Designing an antibody Fv against acylphosphatase

The target is an acylphosphatase from Bacillota, a small enzyme that hydrolyses acyl phosphates. The site spans one face of a helix and the neighbouring strands, where hydrophobic side chains lie among polar and charged ones.

Target sequence: MERNHLIVHGRVQGVGFRASAKQIADELDITGWAKNKSDGTVEIDAEGEGRQLKQFIDKINEGPTPFAKVQALDITEKEVTNSYDSFRTI

Starting design: VH: EVQLVQSGAEVKKPGSSVKVSCKASGGSTKYYAISWVRQAPGQGLEWMGGIFSFNGKTNYAQKFQGRVTITADESTSTAYMELSSLRSEDTAVYYCAREDFNSDNNYPSWGQGTLVTVSS VL: NFMLTQPHSVSESPGKTVTISCTRSSGSIGENIVYWYQQRPGSAPTTVIYRNNQRPSGVPDRFSGSIDSSSNSASLTISGLKTEDEADYYCQSQEFSTSYMVFGGGTKLTVL

Here is the predicted structure of the unmutated complex.
Amino acid sequence: MERNHLIVHGRVQGVGFRASAKQIADELDITGWAKNKSDGTVEIDAEGEGRQLKQFIDKINEGPTPFAKVQALDITEKEVTNSYDSFRTI
Amino acid sequence: EVQLVQSGAEVKKPGSSVKVSCKASGGSTKYYAISWVRQAPGQGLEWMGGIFSFNGKTNYAQKFQGRVTITADESTSTAYMELSSLRSEDTAVYYCAREDFNSDNNYPSWGQGTLVTVSS
Amino acid sequence: NFMLTQPHSVSESPGKTVTISCTRSSGSIGENIVYWYQQRPGSAPTTVIYRNNQRPSGVPDRFSGSIDSSSNSASLTISGLKTEDEADYYCQSQEFSTSYMVFGGGTKLTVL
């Protein structure tokens, strides 16, 4: 089990990003949340197995919808909390 | 700070290949990209290609497609660039550049460069 | 595909301000992140601006970057010029998800 905190920069709000991130997370057994920030970024906190978490990040990096464009990623590796039972958009 | 140390200078004959290494130290994340950029004498910077650490996917500039291979060994924190079918116009300094995907190092750090001389 | 055009050279006196332009030939300059690199003779490049307008730690605040969508260009501005600023400067546009990069041709800055 691993945990990554992501800040996603680019055209990432108002483009179905959080909903698509949730769909990808559910497919990969990733728990946590995705949230729009007031500065135009998307914040993600994601917990899952290391291989699946790399696949999640790969999908986020590609731009998970045709309307999204990721211009940068900030990734911080954190201690697992084991406090999430699902992946939510908030 | 990430520090990148490249392999030493090479002198090569036309038609041969060269493989340059780029070893990172001080990096704190497994999420990064490595790019290879060359500079011929008196010329500007030219991107050759890059690789992502987390998926191993590579992308190459069209000019080098078919001649360049970029790889990474995560266990040794070392990336490699191999350029085949060398010609005199491949004489250049070859740089690696690494961008870590964390909040403290979200910009490229550059290796010292490796001079490759192709002489006939 | 697109090109980034920089002036071949610029010069200015110590203490003055210089601006180096980087004009994108097609598509929007704001589509991709712009970086600026300083390269002194015989040395590797170093990053002086990233993410359009951010400075790495240790880069003086007299270096600044900007984007102008009306002229489809990026700019590096160096105020309070010092003789140690004499170098080649490159802009670079990067498509993040593919790592694909385009470099400008470079600008030689002379401080007289």
């Amino acid at each position: 089990m691993e945990r990554n905190h992501l800040i996603v920069h680019g055209r990432v709000q108002g483009v179905g990003f959080r909903a698509s991130a949730k769909q990808i997370a559910d497919e990969l057994d990733i728990t946590g949340w995705a949230k729009n920030k007031s500065d135009g970024t998307v914040e993600i906190d994601a917990e899952g197995e290391g291989r699946q978490l790399k696949q999640f990040i790969d999908k986020i990096n590609e731009g998970p919808t045709p309307f999204a464009k990721v211009q940068a990623l900030d990734i911080t590796e954190k201690e697992v909390t084991n406090s999430y039972d699902s992946f939510r958009t908030i | 700070e990430v520090q990148l140390v490249q392999s030493g200078a090479e002198v090569k004959k036309p038609g041969s290949s060269v493989k340059v290494s780029c070893k990172a130290s001080g990096g704190s994340t497994k999420y990064y990209a490595i790019s290879w950029v060359r500079q011929a004498p008196g010329q500007g910077l030219e991107w050759m290609g890059g690789i992502f650490s987390f998926n191993g996917k590579t992308n190459y500039a069209q000019k080098f497609q078919g001649r360049v291979t970029i790889t990474a060994d995560e266990s040794t924190s070392t990336a490699y660039m191999e350029l085949s079918s060398l010609r005199s116009e491949d004489t250049a300094v070859y740089y690696c550049a690494r961008e870590d995907f964390n909040s403290d190092n979200n910009y490229p750090s550059w290796g010292q460069g490796t001079l490759v001389t192709v002489s006939s | 595909n697109f090109m980034l055009t920089q002036p071949h050279s610029v010069s200015e006196s110590p203490g003055k301000t210089v601006t180096i332009s980087c004009t994108r030939s097609s598509g929007s300059i704001g589509e991709n992140i712009v970086y600026w690199y300083q390269q002194r003779p015989g040395s590797a490049p170093t990053t002086v601006i990233y993410r359009n307008n951010q400075r790495p730690s240790g880069v003086p605040d007299r270096f600044s970057g900007s984007i102008d969508s009306s002229s489809n260009s990026a700019s590096l501005t160096i105020s309070g010029l010092k003789t140690e600023d004499e170098a080649d400067y490159y802009c670079q546009s990067q498509e993040f998800s593919t790592s694909y990069m385009v470099f400008g041709g470079g600008t030689k800055l002379t401080v007289l």

Every structure and outcome here comes from computation, and none has been measured. Residues are numbered sequentially along each chain, and the binder's are marked VH or VL.

In the starting model, VH CDR-H2 meets the target helix around Asp58 and Asn61, while CDR-H1, CDR-H3 and the VL loops line the target strand from Lys69 to Glu77. We compare each design with the working design, the best so far, beginning with the starting sequence.

Where does VL I33E stand relative to the working design in predicted binding?

Prediction: Far behind. VL Ile33, in CDR-L1, rests against target Gln71, and with glutamate there the binder can no longer be placed reliably. Trading a nonpolar surface for a charge that is costly to bury is a plausible cause. Isoleucine stays.

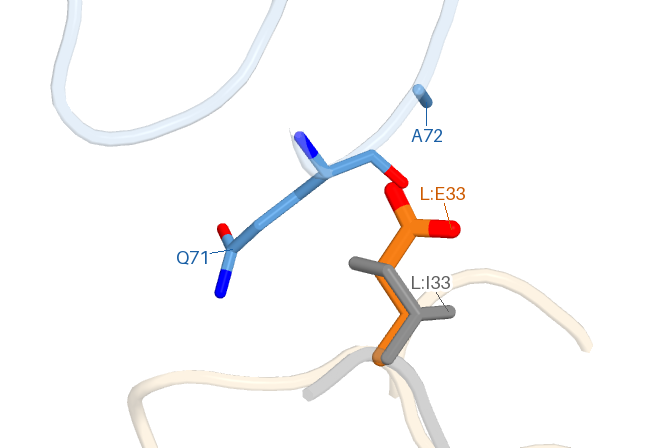
VL I33E is laid onto the earlier design's pose, with the old side chain gray, the new one orange, and target Gln71 and Ala72 blue. Dashes in these pictures mark polar contacts in a single prediction; only those that persist from model to model count as bonds in the text.

Would VH S103P be expected to bind less well than the working design?

Prediction: No, it would bind better. VH Ser103, in CDR-H3, has no steady partner, whereas proline lies against target Asp74. Proline also restricts the backbone, so it may help hold the loop in a suitable shape. The change enters the working design.

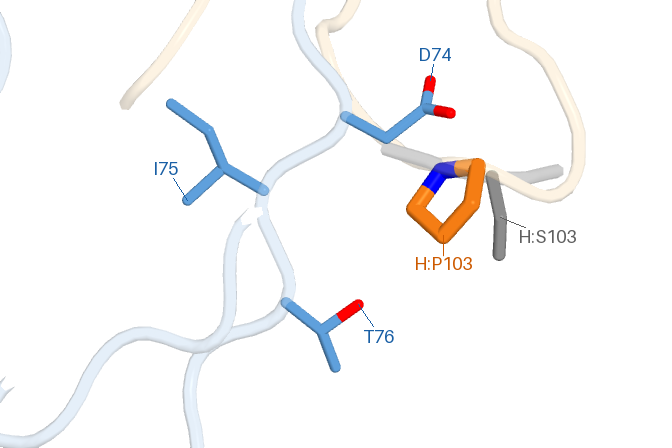
VH S103P is shown with target Asp74, Ile75 and Thr76.

Would VL E31Q outcompete the working design for the target?

Prediction: Plausibly not; they look evenly matched. VL Glu31, in CDR-L1, forms a salt bridge with target Lys69 and a backbone hydrogen bond to target Gln71. Glutamine keeps only the backbone bond, which suggests that the charge pair contributes little. We keep glutamate.

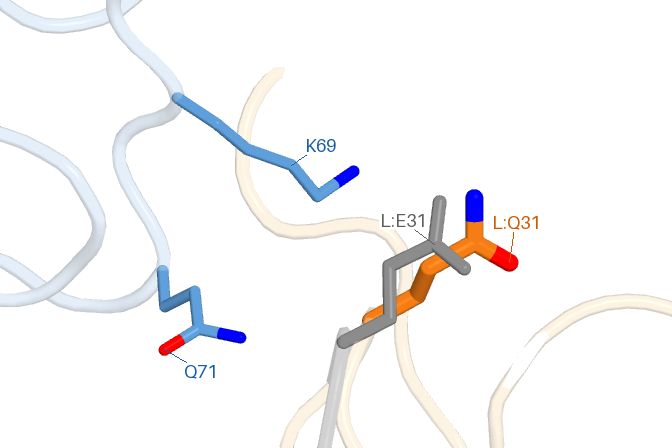
VL E31Q is shown with target Lys69 and Gln71.

Does VH N55S gain or lose predicted affinity?

Prediction: It gains affinity. VH Asn55, in CDR-H2, touches target Asp58 and hydrogen bonds to it. Serine keeps the contact without the bond, while VH Phe54 now reaches target Lys54 and VH Lys57 settles against target Asp58. The smaller side chain may let its neighbours fit more closely. Serine is carried forward.

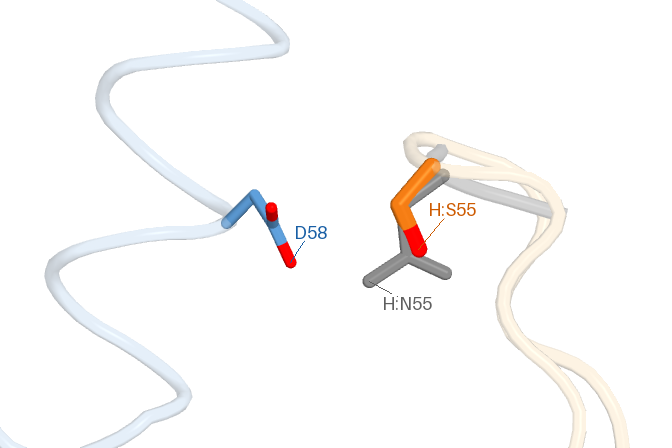
VH N55S is shown with target Asp58.

Does VL E31D compromise recognition of the target in the model?

Prediction: No, recognition is about the same. The shorter aspartate keeps the backbone bond to target Gln71 but gives up the salt bridge to target Lys69. A bridge between VH Lys30 and target Glu77 also disappears. Neither pair seems decisive, and the working design stands.

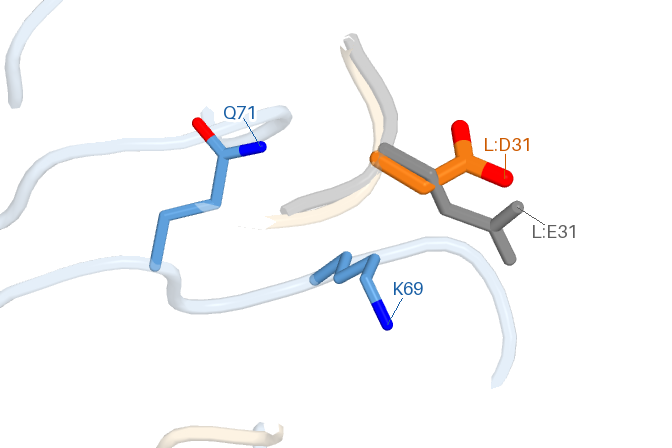
VL E31D appears beside target Lys69 and Gln71.

Is predicted binding gained or reduced with VH F54K?

Prediction: Greatly reduced. VH Phe54, in CDR-H2, spreads across Lys54, Ile57, Asp58 and Asn61 of the target helix. With lysine, no dependable arrangement of the complex emerges. A flexible, charged chain is probably a poor substitute for the ring, especially near the target's own lysine. Phenylalanine stays.

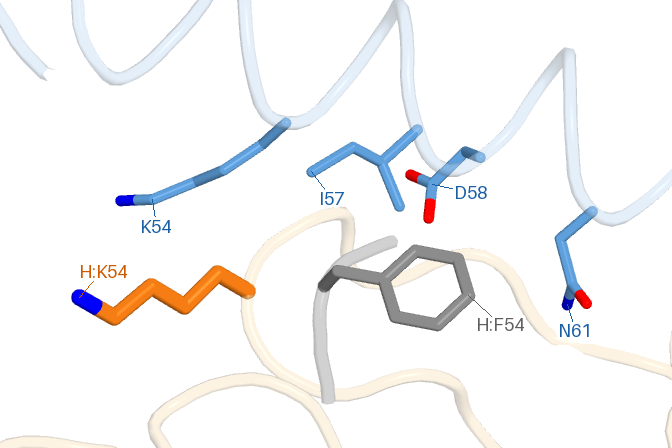
VH F54K is shown with target Lys54, Ile57, Asp58 and Asn61.

Where does VH Y31K stand against the working design in modelled binding?

Prediction: Far behind. VH Tyr31, in CDR-H1, hydrogen bonds to target Asn4 and nestles among target Asn4, Ile57, Ile75 and Glu77, spanning helix and strands. Lysine leaves the binder's placement uncertain, presumably because it cannot supply that combination of a broad ring and a neutral polar tip. We keep tyrosine.

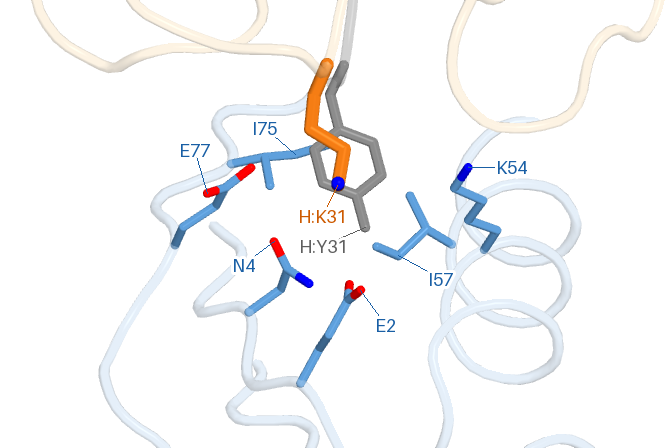
VH Y31K is shown with target Glu2, Asn4, Lys54, Ile57, Ile75 and Glu77.

Would VH F54L be expected to bind less well than the working design?

Prediction: Yes, much less well. Leucine still touches target Ile57 and Asp58 but misses target Lys54 and Asn61. VH Ser55 and VH Lys57 also lose their contacts with target Asp58, including a salt bridge. Hydrophobicity alone seems insufficient, and the ring may help seat the whole loop. The change is set aside.

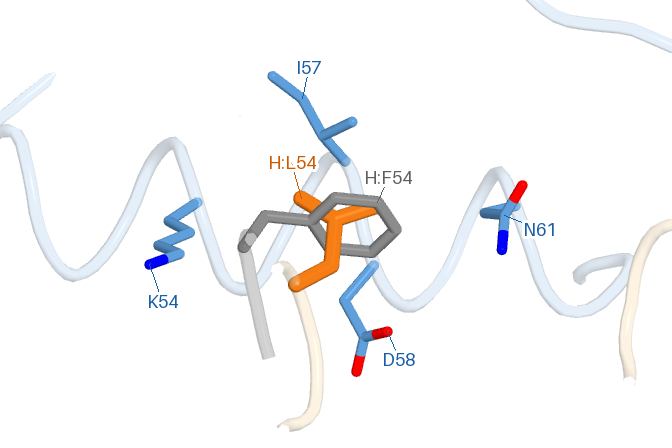
VH F54L appears beside target Lys54, Ile57, Asp58 and Asn61.

Would VL G30H outcompete the working design?

Prediction: Plausibly not; the two look about equal. VL Gly30, in CDR-L1, bonds to target Gln71 through its backbone. Histidine makes the same hydrogen bond and adds no contact, so the side chain appears to matter little. Glycine remains.

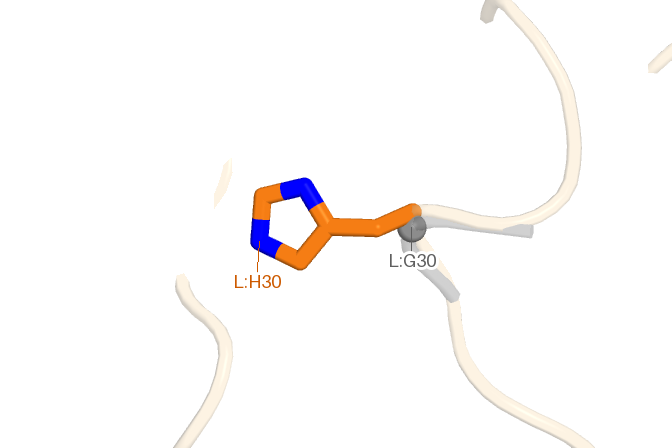
VL G30H is shown with no target residue close enough to be drawn.

Does VL F96Y gain or lose computed affinity?

Prediction: Neither; affinity is roughly conserved. VL Phe96, in CDR-L3, covers target Asn61 and the stretch from Val70 to Leu73. Tyrosine lets go of target Asn61 and Val70 but hydrogen bonds to the backbone of target Leu73, a residue that VH Phe101 now touches too. The gains and losses seem to cancel, and phenylalanine stays.

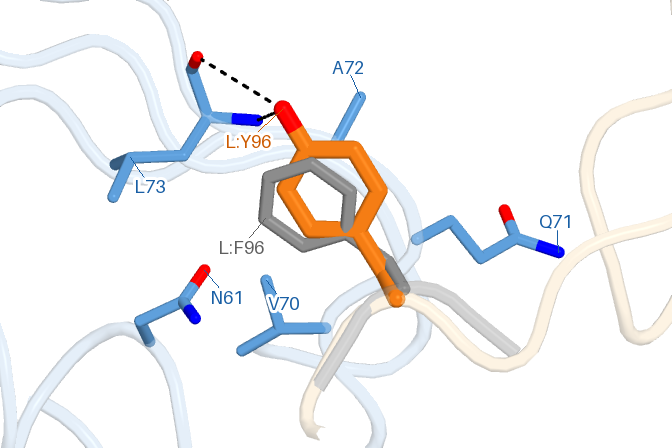
VL F96Y is shown with target Asn61, Val70, Gln71, Ala72 and Leu73.

Does VH F54Y compromise modelled recognition of the target?

Prediction: No, recognition is essentially unaffected. Tyrosine still lies across target Lys54, Ile57 and Asp58, and the contact with target Asn61 becomes a hydrogen bond. Set beside lysine and leucine, this points to the aromatic ring as the feature that counts. The working design keeps phenylalanine.

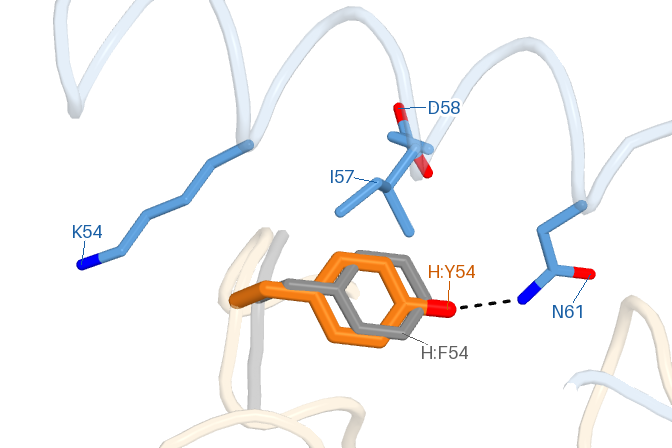
VH F54Y is drawn with target Lys54, Ile57, Asp58 and Asn61.

Is predicted binding gained or reduced with VL I33Y?

Prediction: Gained. Isoleucine touches only target Gln71, while tyrosine also reaches target Ala72 and His9 and hydrogen bonds to the histidine. Elsewhere, VL Ser97 gains a hydrogen bond to the backbone of target Asn61, although VL Phe96 loses contact with that residue and VL Glu95 loses a salt bridge to target Lys69. Given the glutamate result, this spot seems to suit an uncharged side chain with ample surface. Tyrosine joins the working design.

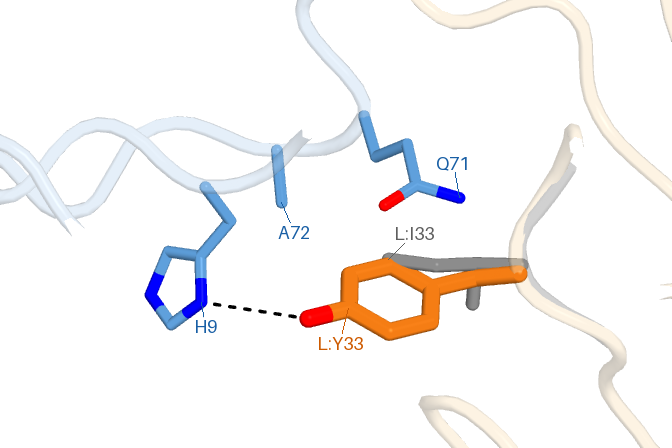
VL I33Y is shown with target His9, Gln71 and Ala72.

Where does VH F52H stand relative to the working design in predicted binding?

Prediction: Level with it. VH Phe52, in CDR-H2, only grazes target Asn61, and histidine does likewise. A smaller, more polar ring appears acceptable here, but it brings no advantage and is not carried forward.

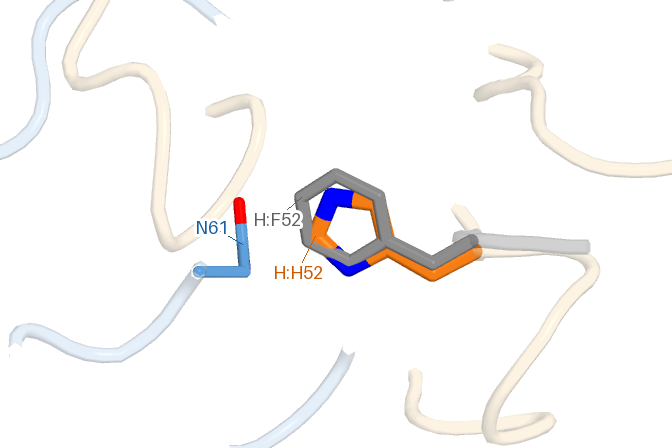
VH F52H is shown with target Asn61.

Would VL F96E be expected to bind less well than the working design?

Prediction: Yes, less well. VL Phe96 lies along target Val70, Gln71, Ala72 and Leu73, whereas glutamate merely brushes target Lys69. A nearby opposite charge apparently cannot replace the coverage of the strand that phenylalanine or tyrosine provides. We keep the ring.

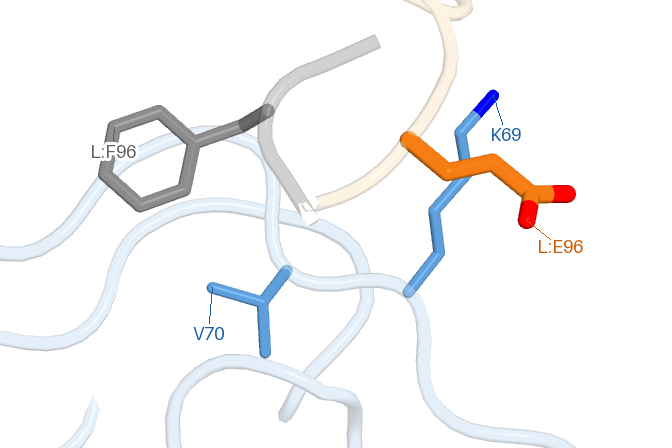
VL F96E is shown with target Lys69 and Val70, the old binder laid onto the new pose.

Would VH F52V outcompete the working design for the target?

Prediction: No, plausibly it would lose. Valine gives up the light touch on target Asn61. Elsewhere, VH Lys57 fits less closely against target Asp58, and hydrogen bonds vanish between VH Asn106 and the target Leu73 backbone and between VL Tyr33 and target His9, although VH Lys30 gains contact with target Lys54. Since histidine is tolerated, a flat ring here may support the surrounding loops. Phenylalanine stays.

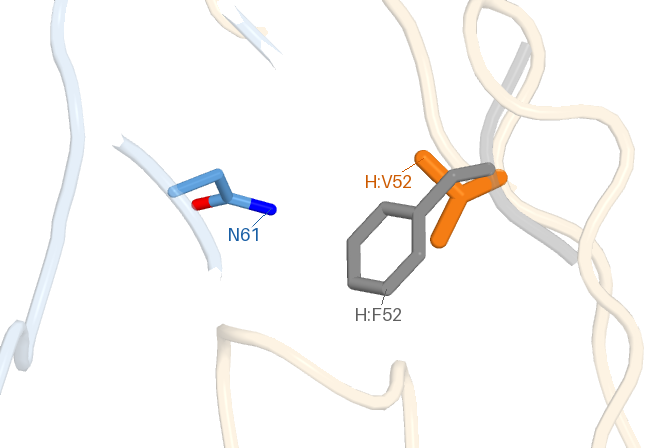
VH F52V appears beside target Asn61.

Does VL S97D gain or lose predicted affinity?

Prediction: It loses affinity. VL Ser97, in CDR-L3, hydrogen bonds to the backbone of target Asn61. Aspartate finds no lasting partner, and neighbouring VL Phe96 slips off target Ala72 and Leu73. Serine's hydroxyl can donate a hydrogen bond and a charged carboxylate cannot, which may explain the difference. Serine stays.

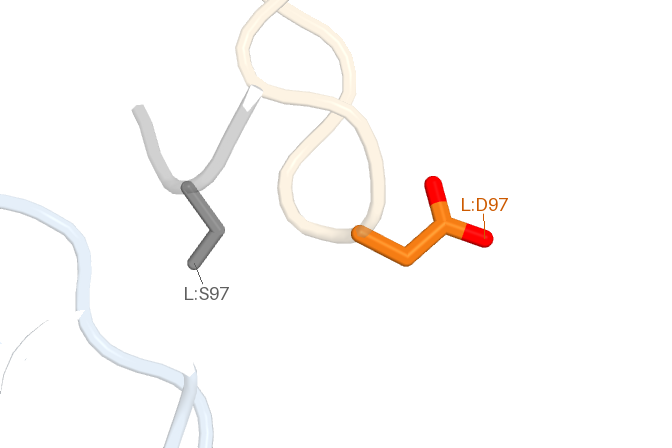
VL S97D is shown with the old binder laid onto the new pose and no target residue close enough to be drawn.

The best design overall carries VH N55S/S103P and VL I33Y. It is predicted to bind far better than the start, and its interface is modelled with confidence.

Final design: VH: EVQLVQSGAEVKKPGSSVKVSCKASGGSTKYYAISWVRQAPGQGLEWMGGIFSFSGKTNYAQKFQGRVTITADESTSTAYMELSSLRSEDTAVYYCAREDFNPDNNYPSWGQGTLVTVSS VL: NFMLTQPHSVSESPGKTVTISCTRSSGSIGENYVYWYQQRPGSAPTTVIYRNNQRPSGVPDRFSGSIDSSSNSASLTISGLKTEDEADYYCQSQEFSTSYMVFGGGTKLTVL

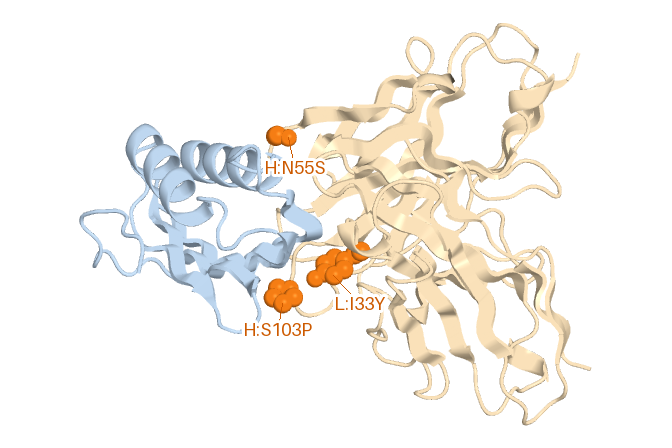
The whole final complex is shown with the target pale blue, the binder pale orange, and the side chains that differ from the start as orange spheres.

What, then, does this target want from a binder? The predictions favor aromatic side chains at the main contacts: VH Tyr31 between the target's helix and strands, phenylalanine or tyrosine at VH 54 on the helix, either ring at VL 96 along the strand, and VL Tyr33 reaching target His9. Around these, they favor a small serine at VH 55, proline at VH 103 beside target Asp74, a ring at VH 52, and serine at VL 97 for the backbone of target Asn61.

The final model also pairs VH Lys30 with target Glu2, VH Lys57 with target Asp58 and Glu62, and VL Arg51 with target Asp74, and it joins the backbones of VH Phe101 and target Ile75, though no change probes these positions directly. VL 30 and VL 31 hold target Gln71 through their backbones and tolerate the substitutions tried.

The predictions argue against lysine at VH 31 or VH 54, acidic side chains at VL 33, VL 96 or VL 97, and branched aliphatic replacements for the rings at VH 52 and VH 54. They favor keeping the main contacts broad, aromatic and uncharged.